User: What surface does this antibody Fv cover on its target, an HTH HARE-type domain-containing protein from Mucilaginibacter?
Target: MTHEQVIATLKTIADTGKPAGISKEDLQSLRGYNLIAPAEDEKTKAPGFALTKKGRVMLKANSK
Starting VH and VL: VH: EVQLVQSGAEVKKPGESLRISCKGSGYTFTDHYITWVRQMPGKGLEWMGRIFPGSGTTNYSPSFQGHVTISADKSISTAYLQWSSLKASDTAMYYCARLDLLTPEVKEYWGQGTLVTVSS VL: DIQMTQSPSSLSASVGDRVTITCRASQSDDIVVNWYQQKPGKAPKLLIYADDTLLSGVPSRFSGSGSGTDFTLTISSLQPEDFATYYCQQGGLSPTSTFGQGTKVEIK

Here is the predicted structure of the unmutated complex.
């Protein structure tokens, strides 16, 4: 993933609470860097991902 | 049950080619990276490279780029590590490993290792 | 490329001792460090993921910490089964990874 792809992906997860359209390859890369962590969708109880504190800090630092 | 089963020990001469294998079972092979790790006798662990079988994305350590080839055959859930021309310094234990980062609980699985001996 | 320098290279300690192993990255903010244990004749075992997350089934006497370029594995009360070699590994968004050279822990 490029830096731009990472930031865009983190924003999508932050805005929607869902990893929709994100490949399993990219999800594992983001988790490997501790930017996302497993989270359960409150409505459906389906497994998903949310930003970690590190992920939120990175997103904020790269947003205007 | 998740398993990574590697091919058997090899005794080779310098200049020979070799391909060793790592067969994954009990999970969706195309959903996870397979990583290759070298350990020379009495030495530490060395990260060699990885493959994502679903996309074919392959990444190498600079130390191994151009010296080994990492590949996979999705139809038989098998990853490969390959040399076109072995050196005596390739004598080592070779592990394949899989880290599961898609589930809440992080899990890791290692193959049993493949001992490669290269001697003249 | 990021190099990981472990210290010490070996140590000898008694059962019950507090053991600290340090790993330093050659560069860069925002790396992730994992810790592995390896016993003779066996494949490595992941103990700690993403600096400080203990894997299921790993005893609570193991802990990880660190920031920036300096990372530490601590064994709060060394047990006889903790005789092993320990490796740090850097990971993250970089497609490549690096192990430290290892720390051999011997029980007196």
């Amino acid at each position: 993933m490029t830096h731009e792809q990472v930031i865009a992906t983190l924003k999508t997860i932050a805005d929607t609470g869902k990893p929709a359209g994100i490949s399993k390859e990219d999800l594992q890369s983001l988790r490997g860097y501790n930017l996302i962590a497993p989270a359960e969708d409150e409505k459906t109880k389906a497994p998903g991902f949310a930003l970690t504190k590190k992920g939120r800090v990175m997103l904020k630092a790269n947003s205007k | 049950e998740v398993q990574l089963v590697q091919s058997g020990a090899e005794v080779k001469k310098p200049g020979e080619s070799l391909r060793i294998s790592c067969k994954g079972s009990g999970y969706t092979f195309t959903d996870h990276y397979i990583t290759w790790v070298r350990q020379m006798p009495g030495k530490g662990l060395e990260w060699m490279g990885r493959i994502f079988p679903g996309s074919g994305t392959t990444n190498y350590s600079p130390s191994f780029q151009g010296h080994v080839t990492i590949s996979a055959d999705k139809s038989i859930s098998t990853a490969y590590l390959q040399w076109s021309s072995l050196k005596a310094s390739d004598t080592a234990m070779y592990y394949c490993a899989r880290l599961d980062l898609l589930t809440p609980e992080v899990k890791e699985y290692w193959g049993q290792g493949t001992l490669v001996t290269v001697s003249s | 490329d990021i190099q990981m320098t472990q210290s010490p290279s070996s140590l000898s300690a008694s059962v019950g001792d507090r053991v600290t192993i340090t790993c330093r990255a050659s560069q860069s903010d925002d790396i992730v460090v994992n810790w592995y244990q390896q016993k003779p004749g066996k494949a490595p075992k992941l103990l700690i993921y993403a600096d400080d997350t203990l894997l299921s089934g790993v005893p609570s006497r193991f802990s990880g910490s660190g920031s920036g370029t300096d990372f530490t594995l601590t064994i709060s009360s060394l047990q006889p089964e903790d005789f092993a070699t320990y490796y740090c590994q850097q990971g993250g968004l970089s497609p490549t990874s690096t192990f430290g050279q290892g720390t051999k822990v011997e029980i007196k």

Reply: Mainly a helical stretch from Lys24 to Tyr33. VH sits over Lys24, Glu25, Gln28 and Arg31, while VL covers Tyr33, Asn34 and nearby Lys54. Antibody residues carry VH or VL, numbered sequentially along each chain; the others are the target's. Every structure and effect here is computed, not measured. Each variant is compared with the template, the best design so far.

User: Is VH Thr57Val + VL Asp30Trp + VL Val32Tyr a predicted gain, loss or neutral?

Reply: A loss, with no reliable pose. Valine lacks the hydroxyl that VH Thr57 offers Glu25, and the aromatics may crowd Tyr33, where both original VL residues pack.

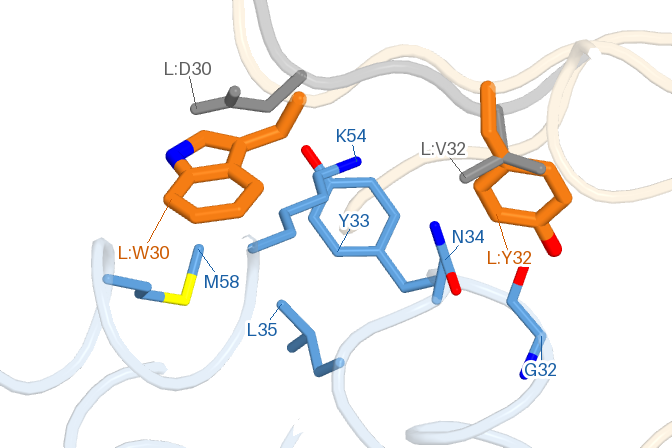
VL Asp30Trp + VL Val32Tyr overlaid on the template pose near Tyr33 and Lys54, with old side chains gray, new ones orange and target residues blue. Each close-up shows one of several predicted models, with close polar atoms joined by dashes; a bond that most other predictions lack is treated as absent in the text.

User: Claim: VH Tyr33Glu + VH Leu101Tyr + VL Ile31Val is predicted to bind about as well as the template. True or false?

Reply: False; it is predicted to bind worse. VH Tyr101 adds packing on Gly32, and VL Val31 a backbone bond to Lys54. But VH Glu33 gives up tyrosine's contacts with Glu25 and may repel that acid. The VH Asp31 and VH His32 hydrogen bonds to Gln28 also disappear.

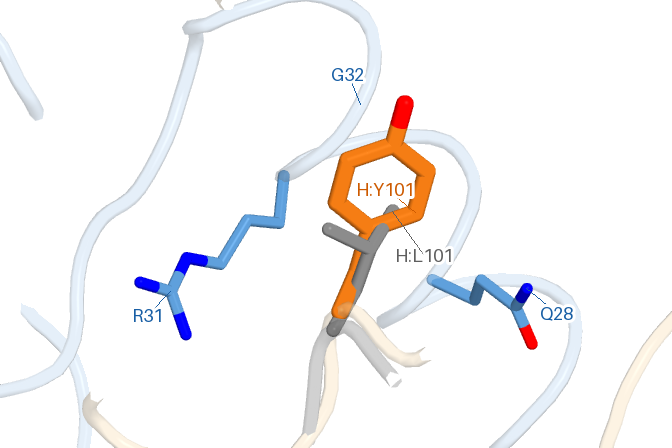
VH Leu101Tyr beside Gln28, Arg31 and Gly32.

User: Rate VH Asp31Pro + VH Leu101Gln: helps, hurts or neutral?

Reply: It hurts predicted binding badly, leaving the pose uncertain. Proline cannot keep the CDR-H1 salt bridge to Lys24, and glutamine replaces a leucine packed against Gln28 and Arg31. Either could be responsible.

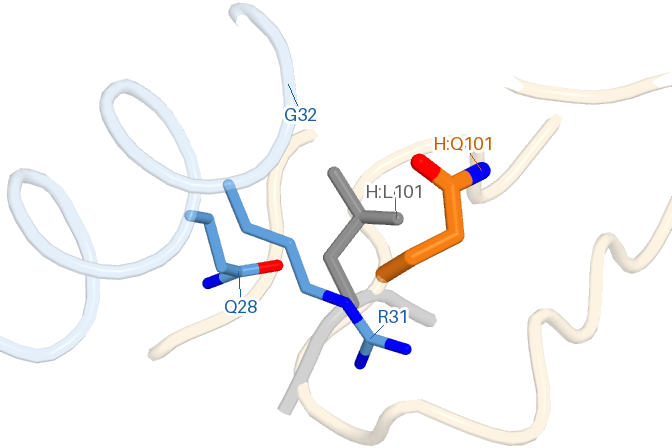
VH Leu101Gln overlaid on the template pose at Gln28 and Arg31.

User: Could VH Thr57Arg + VL Ala50Asn weaken the interaction?

Reply: Unlikely; it is predicted to strengthen it, and becomes the template. In CDR-H2, VH Arg57 replaces a hydrogen bond to Glu25 with a salt bridge and packing. VL Asn50 still rests on Asn34 and bonds to the Arg31 backbone, while VL Tyr49 loses its bonds to the target backbone. Both new side chains plausibly suit their polar neighbours.

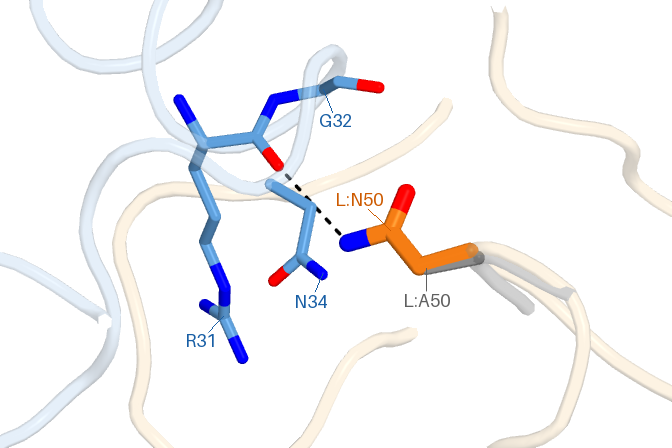
VL Ala50Asn beside Arg31 and Asn34.

User: How would you label VH Thr103Lys + VL Asp30Val + VL Ile31Met: gain, loss or neutral?

Reply: Neutral in the prediction, so the template stays. VH Lys103 keeps the backbone bond to Arg31. VL Val30 loses aspartate's contacts with Tyr33 and Lys54, but VL Met31 packs on Tyr33 and Leu35, and VL Asp51 takes over the Lys54 salt bridge, perhaps compensating.

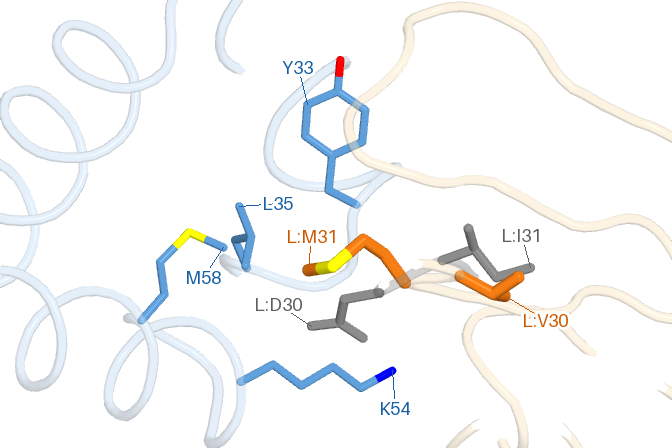
VL Asp30Val + VL Ile31Met near Tyr33, Leu35 and Lys54.

User: True or false: VH Leu102Tyr + VH Pro104Asp + VL Asp30Ser should roughly match the template.

Reply: False; predicted binding is far worse. In CDR-H3, VH Tyr102 keeps Gln28 but loses Lys24, and VH Asp104 gives up proline's packing on Pro38 and backbone bond to Arg31. VL Ser30 leaves Tyr33 and Lys54.

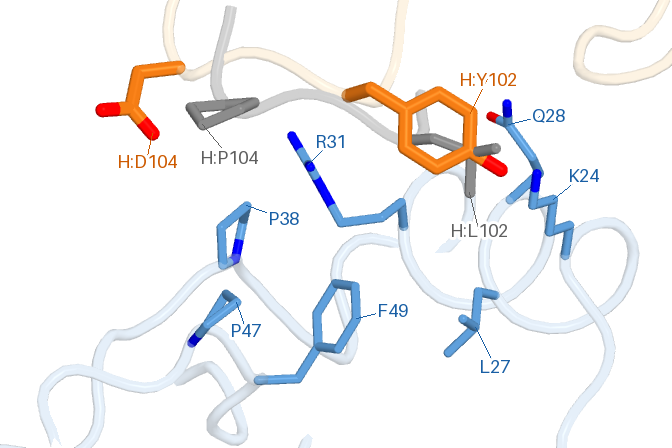
VH Leu102Tyr + VH Pro104Asp near Lys24, Gln28, Arg31 and Pro38.

User: Does VH Leu101Ser + VL Gly91Asn + VL Gly92Glu help, hurt or do neither?

Reply: It helps predicted binding and becomes the template. VH Ser101 sheds leucine's packing but keeps the backbone bond to Arg31, while neighbouring VH Leu102 gains contact with Arg31 and Phe49. The smaller residue may let the loop settle better. The new CDR-L3 residues only graze the target, though their contribution cannot be separated.

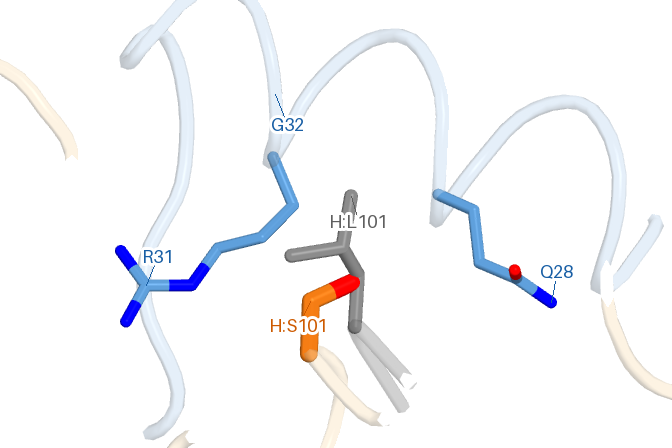
VH Leu101Ser beside Gln28 and Arg31.

User: Might VH Leu102Val + VL Asp30Glu weaken binding?

Reply: Yes, greatly, the prediction says. The shorter VH Val102 still meets Leu27, Gln28 and Phe49 but misses Arg31. VL Glu30 keeps a backbone bond to Lys54 and loses the one to Tyr33. These modest shifts hardly explain so large a drop.

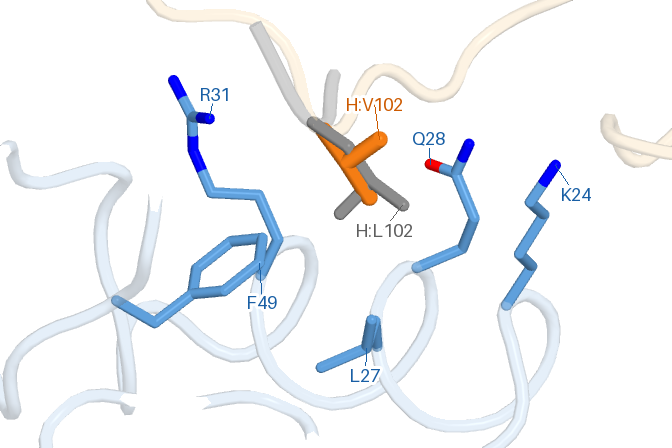
VH Leu102Val among Leu27, Gln28, Arg31 and Phe49.

User: Gain, loss or neutral for VH Tyr33Phe + VL Tyr49Gln?

Reply: A predicted gain, and the new template. VH Phe33 loses the hydrogen bond to Ser29 but keeps its ring against Glu25 and Gln28. In the framework, VL Gln49 lets go of Arg31. Meanwhile VH His32, VH Asp100 and VH Ser101 gain contacts with Gln28, which may outweigh those losses.

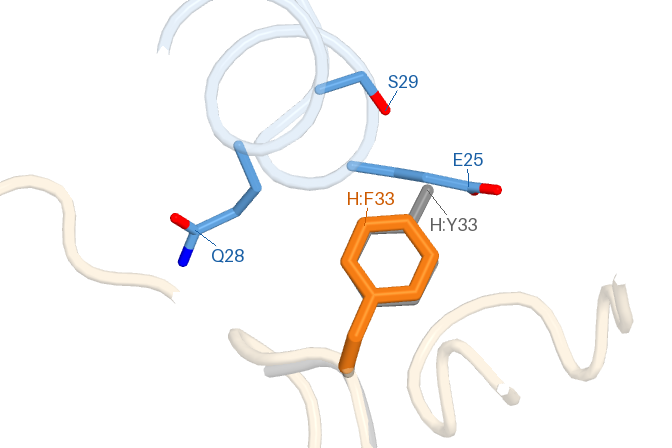
VH Tyr33Phe beside Glu25, Gln28 and Ser29.

User: Claim: VH Leu102Asn + VL Glu92Asp leaves predicted binding about the same. True?

Reply: False; it is predicted to be much weaker. VH Asn102 touches Arg31 instead of Leu27, Gln28 and Phe49, a largely hydrophobic patch that probably suits a polar amide poorly. VL Asp92 also loses the backbone bond to Tyr33.

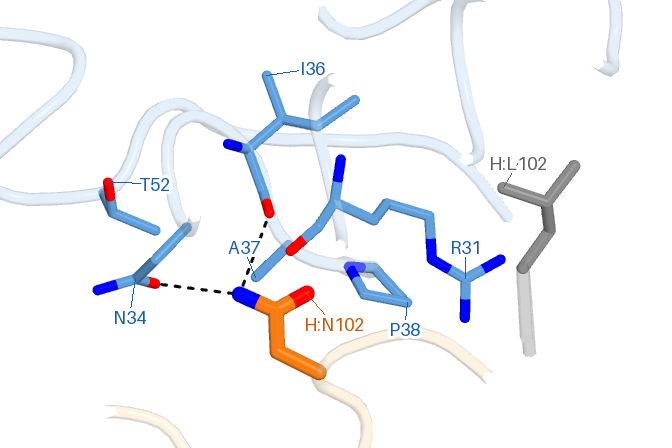
VH Leu102Asn near Arg31 and Pro38, with the template overlaid on the new pose.

User: How do you rate VH Phe33Tyr + VH Ser55Ala + VL Ile31Ala?

Reply: It hurts severely in the prediction, and no dependable pose emerges. VH Ala55 cannot offer serine's hydrogen bond to Glu25, and VL Ala31 trims a residue whose backbone binds Lys54. Earlier templates accommodate VH Tyr33, so the alanines are likelier suspects.

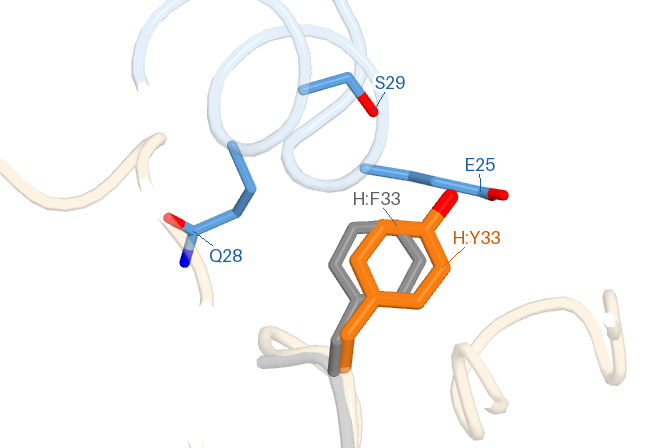
VH Phe33Tyr overlaid on the template pose at Glu25, Gln28 and Ser29.

User: Could VH Leu102Ser + VL Leu93Ile loosen the complex?

Reply: Yes, it is predicted to weaken it sharply. VH Ser102 loses leucine's packing on Leu27, Gln28 and Phe49, probably being too small and polar. VL Ile93 keeps hold of Tyr33 while trading Val6 for Leu35 and Met58.

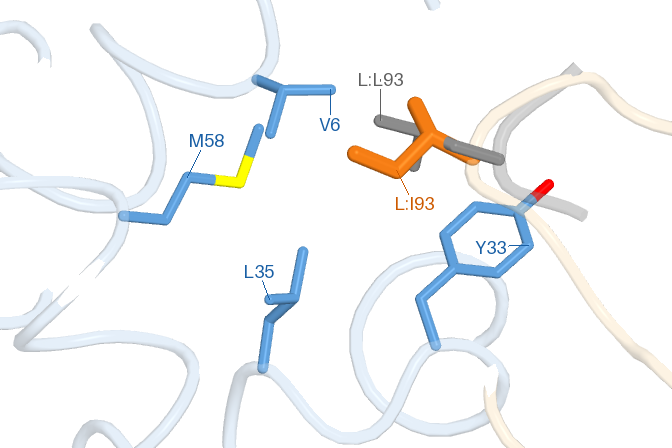
VL Leu93Ile among Val6, Tyr33, Leu35 and Met58.

User: Which label fits VH Ser55Glu + VH Ser101Tyr: gain, loss or neutral?

Reply: A large predicted loss. VH Glu55 loses the hydrogen bond to Glu25 and brings a like charge near it. VH Tyr101 keeps the backbone bonds and adds packing, yet VH Leu102 leaves Phe49 and VH Pro104 leaves Pro38, suggesting that the ring displaces the loop.

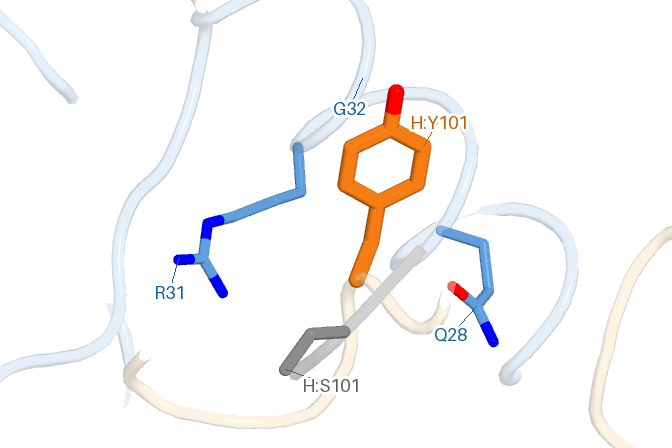
VH Ser101Tyr against Gln28, Arg31 and Gly32.

User: True or false: VH Asp100Gln + VH Pro104Met and the template should bind about equally.

Reply: False; the variant is predicted to bind far worse. VH Gln100 only brushes Gln28, where aspartate packs, and neighbouring hydrogen bonds to Gln28 vanish. VH Met104 still meets Pro38, but proline's rigidity may matter for the loop's shape.

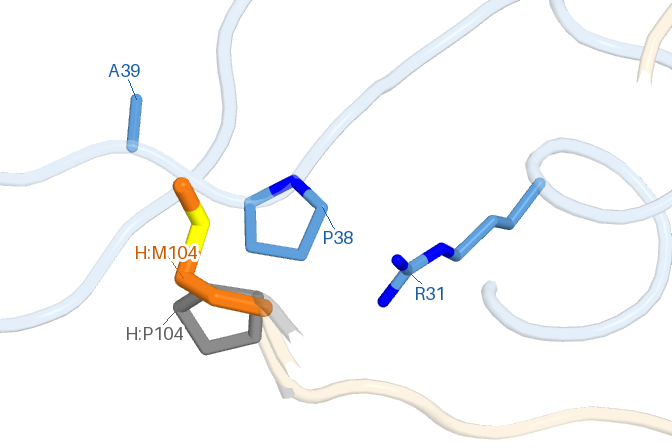
VH Pro104Met near Arg31 and Pro38.

User: Helps, hurts or neutral: VH Ser55Asn + VH Asp100His?

Reply: It hurts predicted binding heavily, and the antibody cannot be placed with confidence. Both residues grow, which may disturb the VH Ser55 bond to Glu25 or the VH Asp100 fit against Gln28.

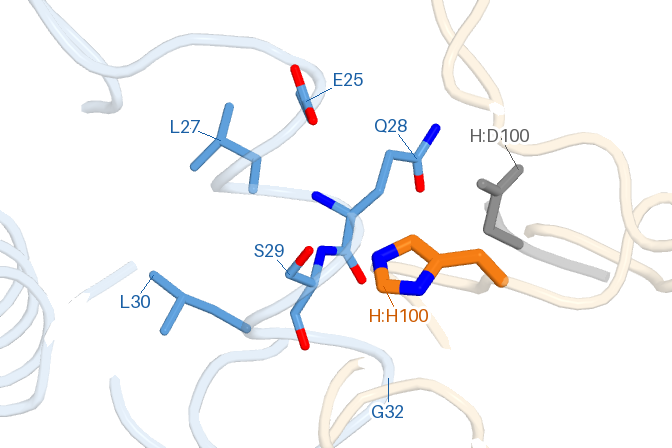
VH Asp100His overlaid on the template pose near Gln28, Ser29 and Gly32.

User: Could VH Val106Tyr + VL Leu93Val weaken the interaction?

Reply: Unlikely; predicted binding stays similar, and the template stands. VH Tyr106, like valine, only skims Arg31. VL Val93 loses Val6 but keeps its packing and backbone bond with Tyr33, suggesting Val6 is dispensable.

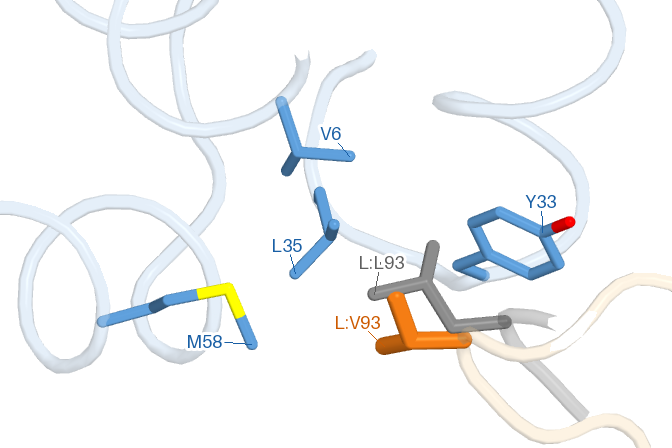
VL Leu93Val near Val6 and Tyr33.

User: Which design is best overall?

Reply: The one carrying VH Tyr33Phe + VH Thr57Arg + VH Leu101Ser + VL Tyr49Gln + VL Ala50Asn + VL Gly91Asn + VL Gly92Glu. It has a confident modelled interface and is predicted to bind far better than the start.
Final VH and VL: VH: EVQLVQSGAEVKKPGESLRISCKGSGYTFTDHFITWVRQMPGKGLEWMGRIFPGSGRTNYSPSFQGHVTISADKSISTAYLQWSSLKASDTAMYYCARLDSLTPEVKEYWGQGTLVTVSS VL: DIQMTQSPSSLSASVGDRVTITCRASQSDDIVVNWYQQKPGKAPKLLIQNDDTLLSGVPSRFSGSGSGTDFTLTISSLQPEDFATYYCQQNELSPTSTFGQGTKVEIK

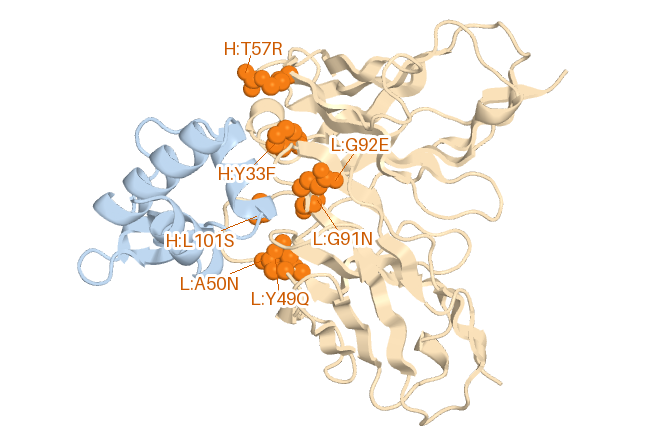
The final complex, with the target pale blue, the antibody pale orange and side chains that differ from the start as orange spheres.

User: What does this target want from a binder?

Reply: The predictions favor complementary charges on the helix: VH Asp31 for Lys24, and VH Arg57 with the small donor VH Ser55 for Glu25. Around Gln28 and Arg31, they favor VH Phe33 and VH Asp100 for packing, and VH His32 and the backbone of a small VH Ser101 for hydrogen bonds. Hydrophobic VH Leu102 covers Leu27 and Phe49, and VH Pro104 meets Pro38. On the other side, VL Asn50 bonds to Asn34, while CDR-L3 holds Tyr33 through backbone bonds and packing, with leucine or valine at VL 93.

They disfavor acids near Glu25, tyrosine at VH 101, and replacing VH Ser55, VH Asp100, VH Leu102 or VH Pro104. Since changes always come in combination, each single-residue preference remains an inference.